Substitutions in an antibody Fv against an MmcQ/YjbR family protein

The site on this MmcQ/YjbR family DNA-binding protein from Gemmatimonadota poses a problem of mixed chemistry. Its helices set aliphatic side chains among polar and charged ones, and the adjoining loops add several carboxylates. A binder has to cover the nonpolar surface without stranding the charges beside it.

Target sequence: MSAADLPADAGPPADRNALDRVRAICLSLPEAFEQAAWGEPTFRVRKKIFAMHASAGTHHGRGRDGLWCAAPVGVQQMLVRARPDAYFIPPYVGVKGWIGIHIDAVDDAELRGLIIQSYCRIAPRKLQALVED

Starting Fv: VH: QVQLQQPGAELVKPGASVKLSCKASGYTLFSVYTNWVKQRPGQGLEWIGNIRFLWQITHYNEKFKNKATLTVDTSSSTAYMQLSSLTSDDSAVYYCANKRSGPMYWGQGTLVTVSA VL: DIVMTQAAPSVPVTPGESVSISCRSSKSVQYNEGKTYLYWFLQRPGQSPQLLIYRNGNRQSGVPDRFSGSGSGTAFTLRISRVEAEDVGVYYCLQNFEVQKTFGAGTKLELK

A model of the two together, with the target as the first chain:
Amino acid sequence: MSAADLPADAGPPADRNALDRVRAICLSLPEAFEQAAWGEPTFRVRKKIFAMHASAGTHHGRGRDGLWCAAPVGVQQMLVRARPDAYFIPPYVGVKGWIGIHIDAVDDAELRGLIIQSYCRIAPRKLQALVED
Amino acid sequence: QVQLQQPGAELVKPGASVKLSCKASGYTLFSVYTNWVKQRPGQGLEWIGNIRFLWQITHYNEKFKNKATLTVDTSSSTAYMQLSSLTSDDSAVYYCANKRSGPMYWGQGTLVTVSA
Amino acid sequence: DIVMTQAAPSVPVTPGESVSISCRSSKSVQYNEGKTYLYWFLQRPGQSPQLLIYRNGNRQSGVPDRFSGSGSGTAFTLRISRVEAEDVGVYYCLQNFEVQKTFGAGTKLELK
Repeated sequence: MSAADLPADAGPPADRNALDRVRAICLSLPEAFEQAAWGEPTFRVRKKIFAMHASAGTHHGRGRDGLWCAAPVGVQQMLVRARPDAYFIPPYVGVKGWIGIHIDAVDDAELRGLIIQSYCRIAPRKLQALVED
Repeated sequence: QVQLQQPGAELVKPGASVKLSCKASGYTLFSVYTNWVKQRPGQGLEWIGNIRFLWQITHYNEKFKNKATLTVDTSSSTAYMQLSSLTSDDSAVYYCANKRSGPMYWGQGTLVTVSA
Repeated sequence: DIVMTQAAPSVPVTPGESVSISCRSSKSVQYNEGKTYLYWFLQRPGQSPQLLIYRNGNRQSGVPDRFSGSGSGTAFTLRISRVEAEDVGVYYCLQNFEVQKTFGAGTKLELK
């Protein structure tokens, strides 16, 4: 549906729990598991974090549910500049080039792509081979 | 409508290199692996390798590790495969393919002919 | 590398018949006790390949329900019920389990 087709009574997108969208993607990945850190879900493979959730109601969330993923050199700046409504520099790990995602500003395909690239950076090659798009 | 556009044919000389393109339309390559597959005339399919966009994470069939080099160009939504040191054994159709949340898409293939 | 063997290079069939195409892998393509990374493709004459079955028994969207995949361990079968003229082509199995993906040599479905 294009923006021109939105009904007059359409509010924000149906309130699907942002964390549920993230969990559906993250936990579908081979050997991925959820473990809390600082009261927030983190998603890990072989004990290493590939994604970190930041709740809207915390100061780390800044009023919107966020997901932090690793990104290659230069990608953080590119995404934030191109789409500042969807991407931001997260606290703590932003200095290492991680990208923050406003979950409500991206569709599932884009969210999945960002999660998968972060996962594949740290997962063993055997597990990378099992990832399906 | 997603399409993967490949040039139809490339005529090249032995010992040269060729760079094959696979341009996505209808979405970016951002979120998927692009796979490359070889098919020699009258023969079956061989997986060459794949590349995932942002980290440029590549996986190669060991047979092709020193023959093929996979890259991507973000600005043009194009995946590339360079084939080096071409011989007659490299004469084949080369397909690109990817899958995005459902259907799998294949290019129409590029016929590479290595001829003196 | 995992070798994928399709013992029959061709299978003749009469339209309306059911047919099975076999594929064996040199070792398991199942991850632990979970998913089985066995895929089936069809390449019709003059066309690019198309995905029919992913992860052994899952039919790709748009594929008719007369196509089904089954099997376990190292032995797999693509079953086509009530074969139609449009089903003519070469069928390939693929293991998508290891980093180095490998296809079977193909089985050509021919109308009698």

All structures and binding outcomes here were computed, and none was measured in an assay. Numbering runs sequentially along each chain, not by an antibody scheme. Binder residues are marked HC (heavy chain) or LC (light chain), and unmarked residues belong to the target. Each mutant was made from, and compared with, the current lead, initially the starting Fv.

1. Under the LC substitution Y to D at position 37, in CDR-L1, predicted affinity went down sharply. The tyrosine had rested against L130 and E132. The mutant could not be placed reliably on the target, so its contacts are unknown. Aspartate probably failed both to cover the leucine and to sit comfortably beside a glutamate. The starting Fv remained the lead.

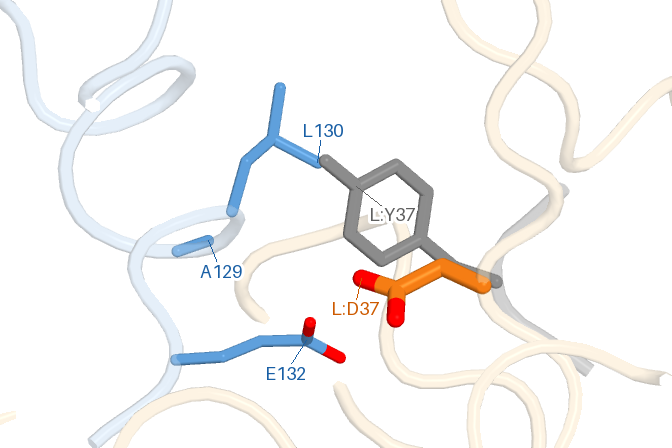
LC Y to D at position 37, laid onto the earlier design's pose beside A129, L130 and E132, with the old side chain gray, the new one orange and target residues blue. Dashes in these pictures mark polar contacts in a single prediction; some don't hold up in repeat predictions, and the text doesn't count them.

2. With LC Y to F at position 31, also in CDR-L1, computed affinity was maintained. The tyrosine had hydrogen-bonded to the target's E31 and lain against E31, L127 and L130. Phenylalanine kept both leucines and exchanged E31 for P30. Elsewhere, HC L29 reached M78 and HC L54 left V75. The hydroxyl therefore seemed dispensable, but with no gain the substitution was not kept.

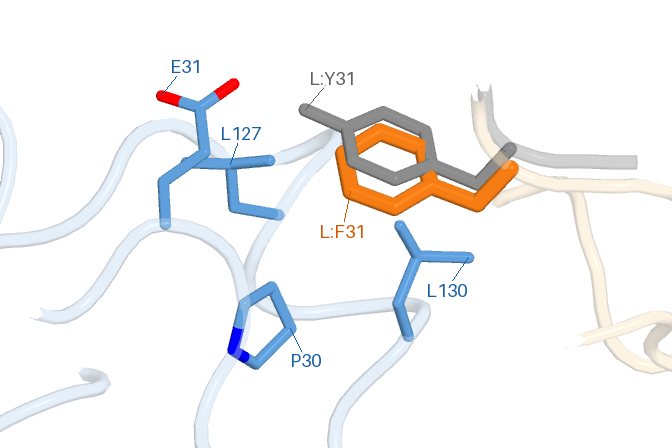
LC Y to F at position 31, with P30, E31, L127 and L130.

3. Taken alone, LC N to K at position 32 was predicted to tighten binding. This CDR-L1 asparagine had no consistent partner, whereas the longer, positively charged lysine formed a salt bridge with E31. CDR-H2 shifted too: HC R52 met Q117, HC W55 reached V75 and traded its packing against A70 for a hydrogen bond to that backbone, and HC L54 left V75 and Q117. The new charge pair was the simplest explanation, and this mutant became the current lead.

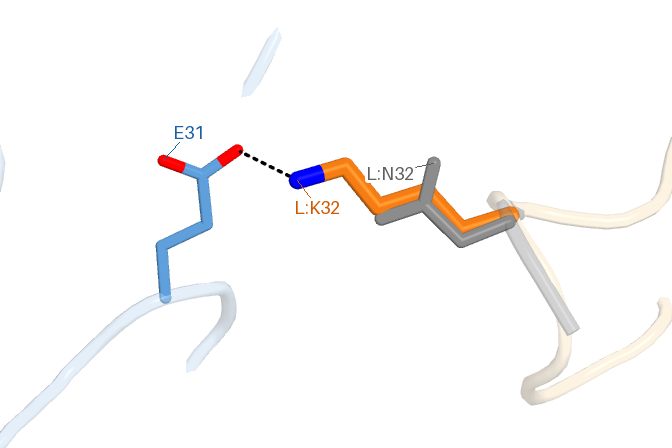
LC N to K at position 32, with the target's E31.

4. Under HC F to I at position 30, in CDR-H1, modelled affinity went down. In the current lead, the ring spanned L79, Y87, E110 and L114. Isoleucine kept the backbone hydrogen bond to Q117 but otherwise met only G113, while HC R52 lost I116 and HC I57 lost Q117. A shorter, branched side chain apparently could not cover this broad patch, so phenylalanine stayed.

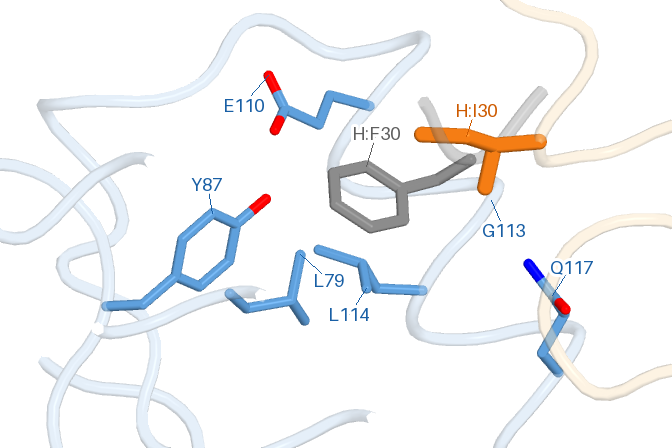
HC F to I at position 30, with L79, Y87, E110, G113, L114 and Q117.

5. For the mutant with LC N to D at position 96, in CDR-L3, predicted affinity decreased. Both side chains only grazed A129. LC K101 lost its hydrogen bond to the A129 backbone, and HC R52 left I116, though these changes need not have been the cause. An added negative charge may have been unwelcome near the target's acidic tail. The lead was unchanged.

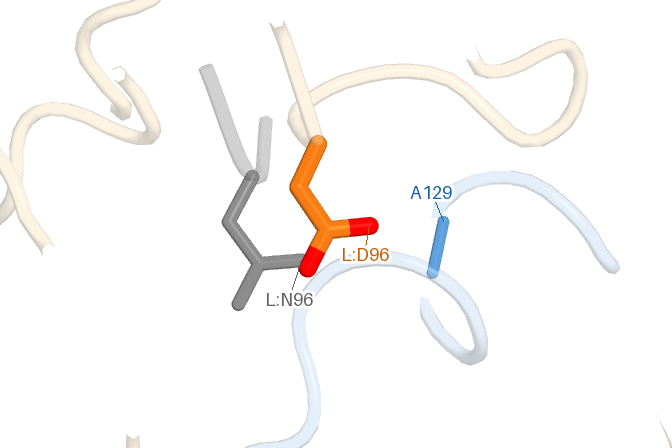
LC N to D at position 96, with A129.

6. On its own, HC S to G at position 101, in CDR-H3, was expected to weaken binding. Serine and glycine alike made only marginal contact with D133. Farther off, HC W55 lost L114 and its bond to A70, HC R52 lost I116, and HC L54 regained Q117. The local contacts did not explain the result, although glycine may have loosened the loop. Serine was retained.

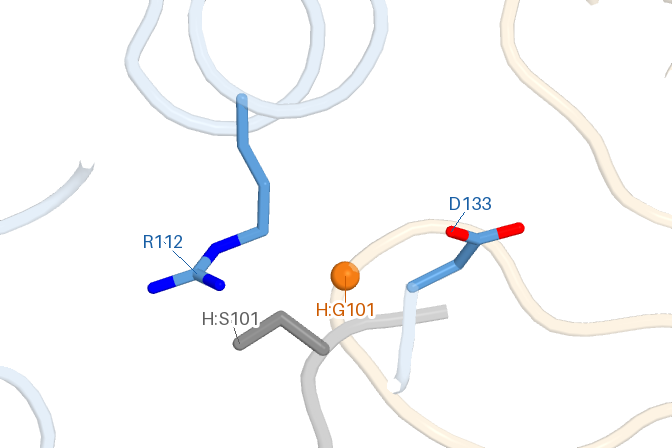
HC S to G at position 101, with R112 and D133.

7. Under LC Y to I at position 31, computed affinity fell steeply. Isoleucine held on to L130 but lost L127 and all contact with E31, and the neighboring LC K32 lost its salt bridge. HC I57 and HC H59 also gave up packing against Q117 and Q128, respectively, although the HC Y33 backbone gained a hydrogen bond to D133. Since phenylalanine had been tolerated, the position seemed to need an aromatic ring, beyond mere hydrophobicity. Tyrosine stayed.

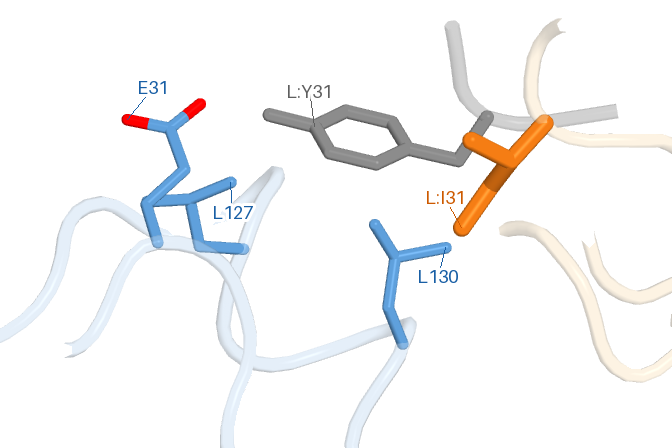
LC Y to I at position 31, with E31, L127 and L130.

8. With LC N to T at position 96, predicted affinity increased. Threonine brushed E132 as well as A129, but made no firm contact. The LC K101 bond to A129 and the HC R52 contact with I116 disappeared, just as with aspartate, so those losses could not explain the opposite outcomes. A neutral, β-branched residue may have shaped CDR-L3 more favorably, but the contacts left the reason open. This mutant became the current lead.

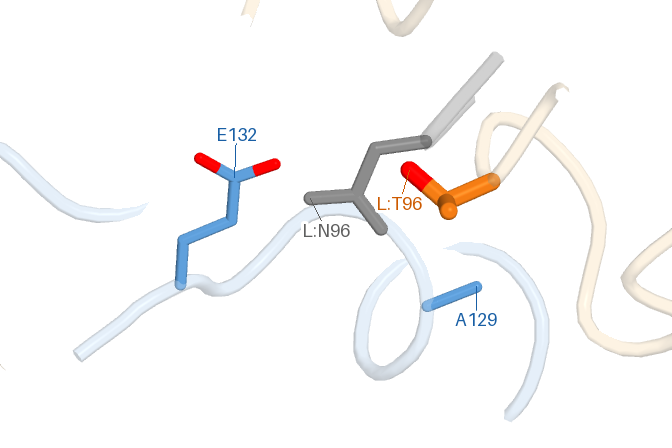
LC N to T at position 96, with A129 and E132.

9. Tried on this new lead, HC F to I at position 30 was again predicted to bind less tightly. Phenylalanine had covered L79, E110, G113 and L114, and isoleucine lost both leucines. HC W55 also lost R121 and its hydrogen bonds to A70 and Q117. The same result in two backgrounds strengthened the case for a ring that reaches the leucines, and the lead stood.

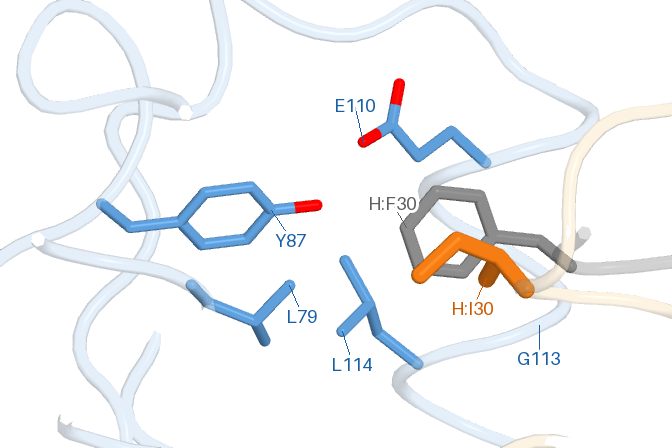
HC F to I at position 30, with L79, Y87, E110, G113 and L114.

10. Under HC T to Y at position 58, in CDR-H2, modelled affinity dropped markedly. The threonine's backbone had hydrogen-bonded to R125, which tyrosine scarcely reached. HC W55 lost R121 and its bonds to A70 and Q117, while the HC Y33 backbone gained a bond to D133. The bulky ring probably displaced a stretch of main chain that itself engaged the target. Threonine was kept.

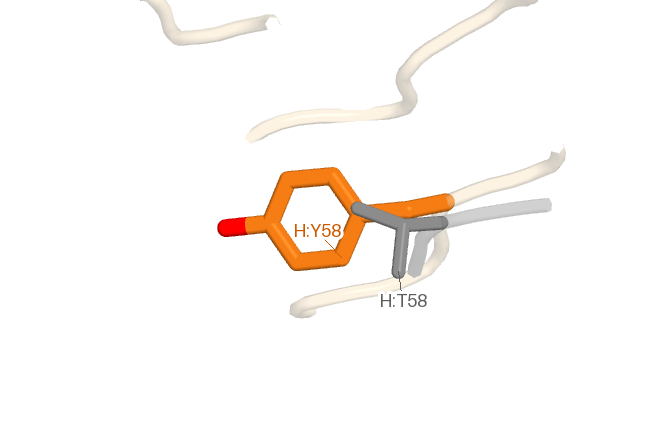
HC T to Y at position 58, with no target residue near enough to draw.

11. For the mutant with HC R to Y at position 100, in CDR-H3, computed affinity was essentially unchanged. Arginine had only skimmed D133, and tyrosine found no lasting partner. Despite the nearby carboxylate, this positive charge seemed to contribute little. The substitution was not carried forward.

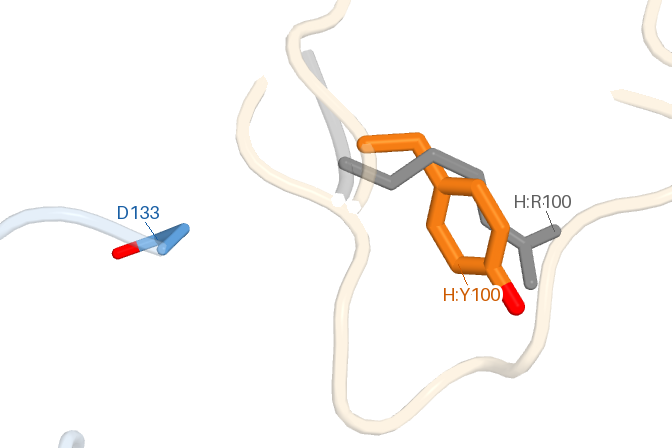
HC R to Y at position 100, with D133.

12. By itself, HC I to M at position 57, in CDR-H2, was predicted to loosen binding. Isoleucine had fitted against Q117 and C120, and methionine kept only C120. Nearby, HC W55 lost A71 and its hydrogen bonds to A70 and Q117. The compact, branched side chain may have braced the loop against the helix better than a flexible one could, and it was retained.

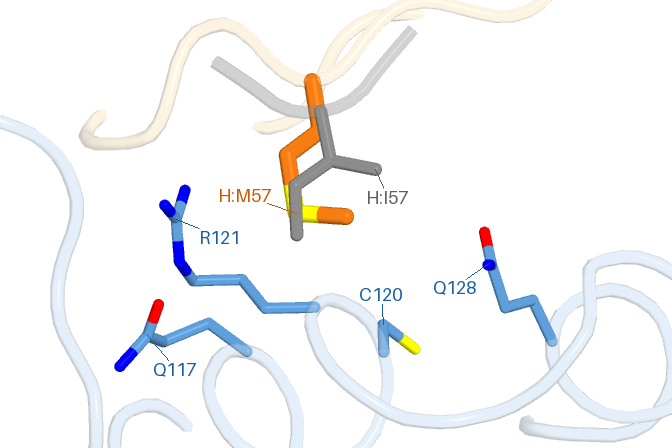
HC I to M at position 57, with Q117, C120, R121 and Q128.

13. Under HC W to F at position 55, in CDR-H2, predicted affinity went up. Phenylalanine gave up the indole's hydrogen bond to A70 and its contacts with L79 and R121. It kept A71, P72, V75, L114 and Q117, including the backbone bond to Q117, and added S118. The HC L54 backbone now bonded to Q117 as well. The smaller ring plausibly let the loop seat better against the helix, outweighing the lost bond. This mutant became the current lead.

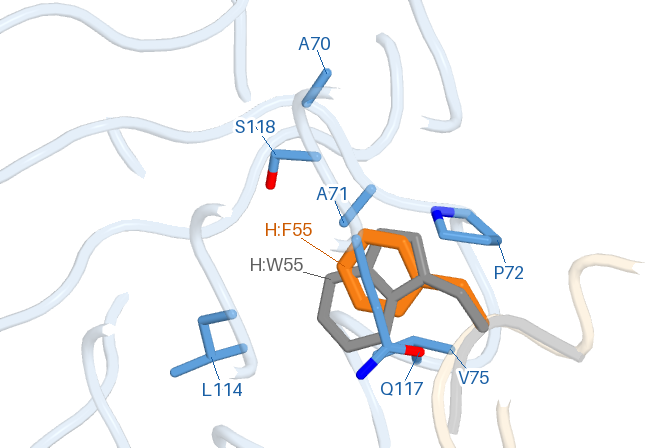
HC W to F at position 55, with A70, A71, P72, V75, L114, Q117 and S118.

14. With LC Y to W at position 31, modelled affinity held steady. In this lead, tyrosine hydrogen-bonded to E31 and leaned on L130. Tryptophan lost the bond but lay across E31, L127 and L130, and LC F97 gained packing and a backbone hydrogen bond with K126. The result fitted a need for an aromatic ring with latitude in its size. Tyrosine stayed.

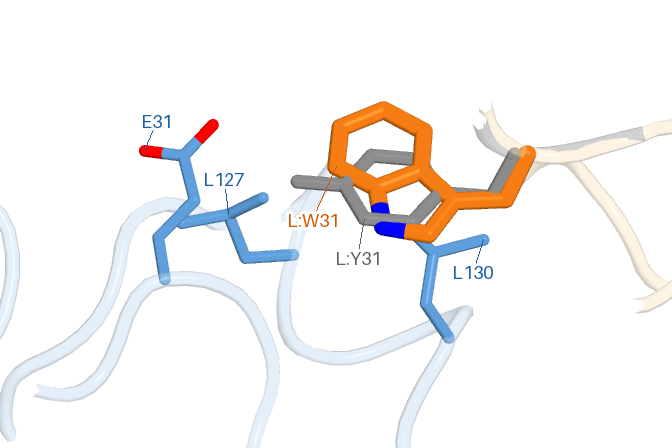
LC Y to W at position 31, with E31, L127 and L130.

15. Taken alone, HC K to P at position 99, in CDR-H3, was expected to bind about as tightly as the current lead. Lysine had been at the fringe of E132, and proline had no regular contact, while the HC F30 backbone gained a hydrogen bond to Q117. Neither the lost charge nor the stiffer backbone appeared to matter much, and the lead was unchanged.

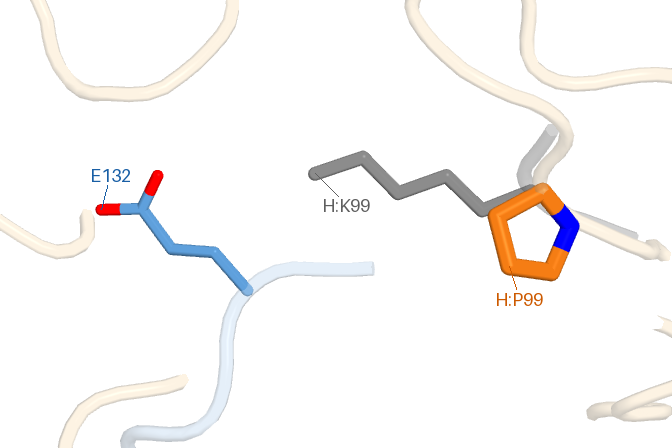
HC K to P at position 99, with E132.

16. Under HC K to Q at position 99, predicted affinity also stayed level. Glutamine lost the lysine's slight contact with E132, and HC R52 gained a hydrogen bond to the V131 backbone. Tolerance of such different residues suggested a peripheral position. The substitution was not adopted.

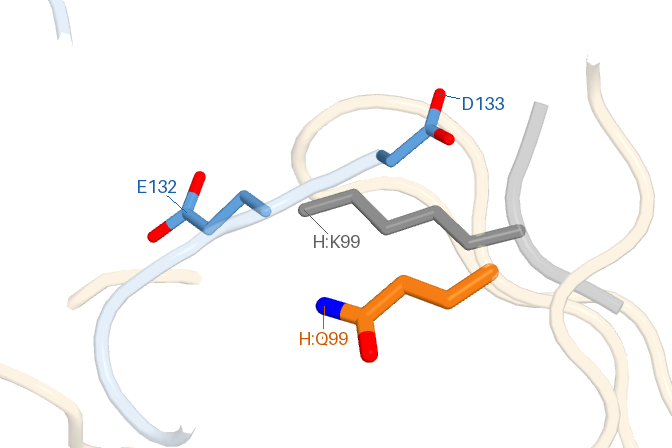
HC K to Q at position 99, with E132 and D133.

The best design overall was mutant 13, which carried LC N to K at position 32, LC N to T at position 96 and HC W to F at position 55. It was predicted to bind far better than the starting Fv, with a confidently modelled interface. The LC K32 salt bridge was not among its final contacts, so that explanation remained tentative.

Final Fv: VH: QVQLQQPGAELVKPGASVKLSCKASGYTLFSVYTNWVKQRPGQGLEWIGNIRFLFQITHYNEKFKNKATLTVDTSSSTAYMQLSSLTSDDSAVYYCANKRSGPMYWGQGTLVTVSA VL: DIVMTQAAPSVPVTPGESVSISCRSSKSVQYKEGKTYLYWFLQRPGQSPQLLIYRNGNRQSGVPDRFSGSGSGTAFTLRISRVEAEDVGVYYCLQTFEVQKTFGAGTKLELK

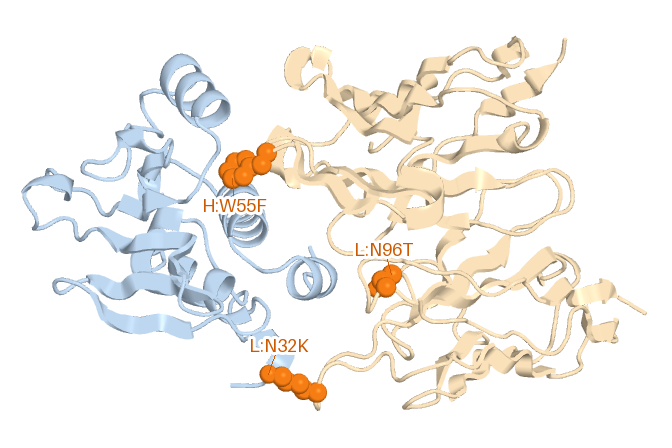
The whole final complex, with the target pale blue, the binder pale orange and side chains that differ from the start as orange spheres.

For this target, the predictions favored aromatic rings fitted to the nonpolar patches. These were phenylalanine at HC 30 over L79 and L114, phenylalanine rather than tryptophan at HC 55 among P72, V75 and L114, and any of the three aromatics tried at LC 31 beside L130. LC Y37 and LC F97 also covered L130. In CDR-H2, they favored compact, β-branched HC I57 and HC T58, with the loop's backbone bonding to Q117 and R125. At the edges, lysine was preferred at LC 32 and threonine at LC 96. LC R55 paired with E132, HC R52 with D133 and HC H59 with Q128, though none was substituted, while the basic residues at HC 99 and HC 100 appeared replaceable. The predictions argued against aspartate at LC 37 or LC 96, isoleucine in place of the rings at HC 30 or LC 31, methionine at HC 57, tyrosine at HC 58 and glycine at HC 101.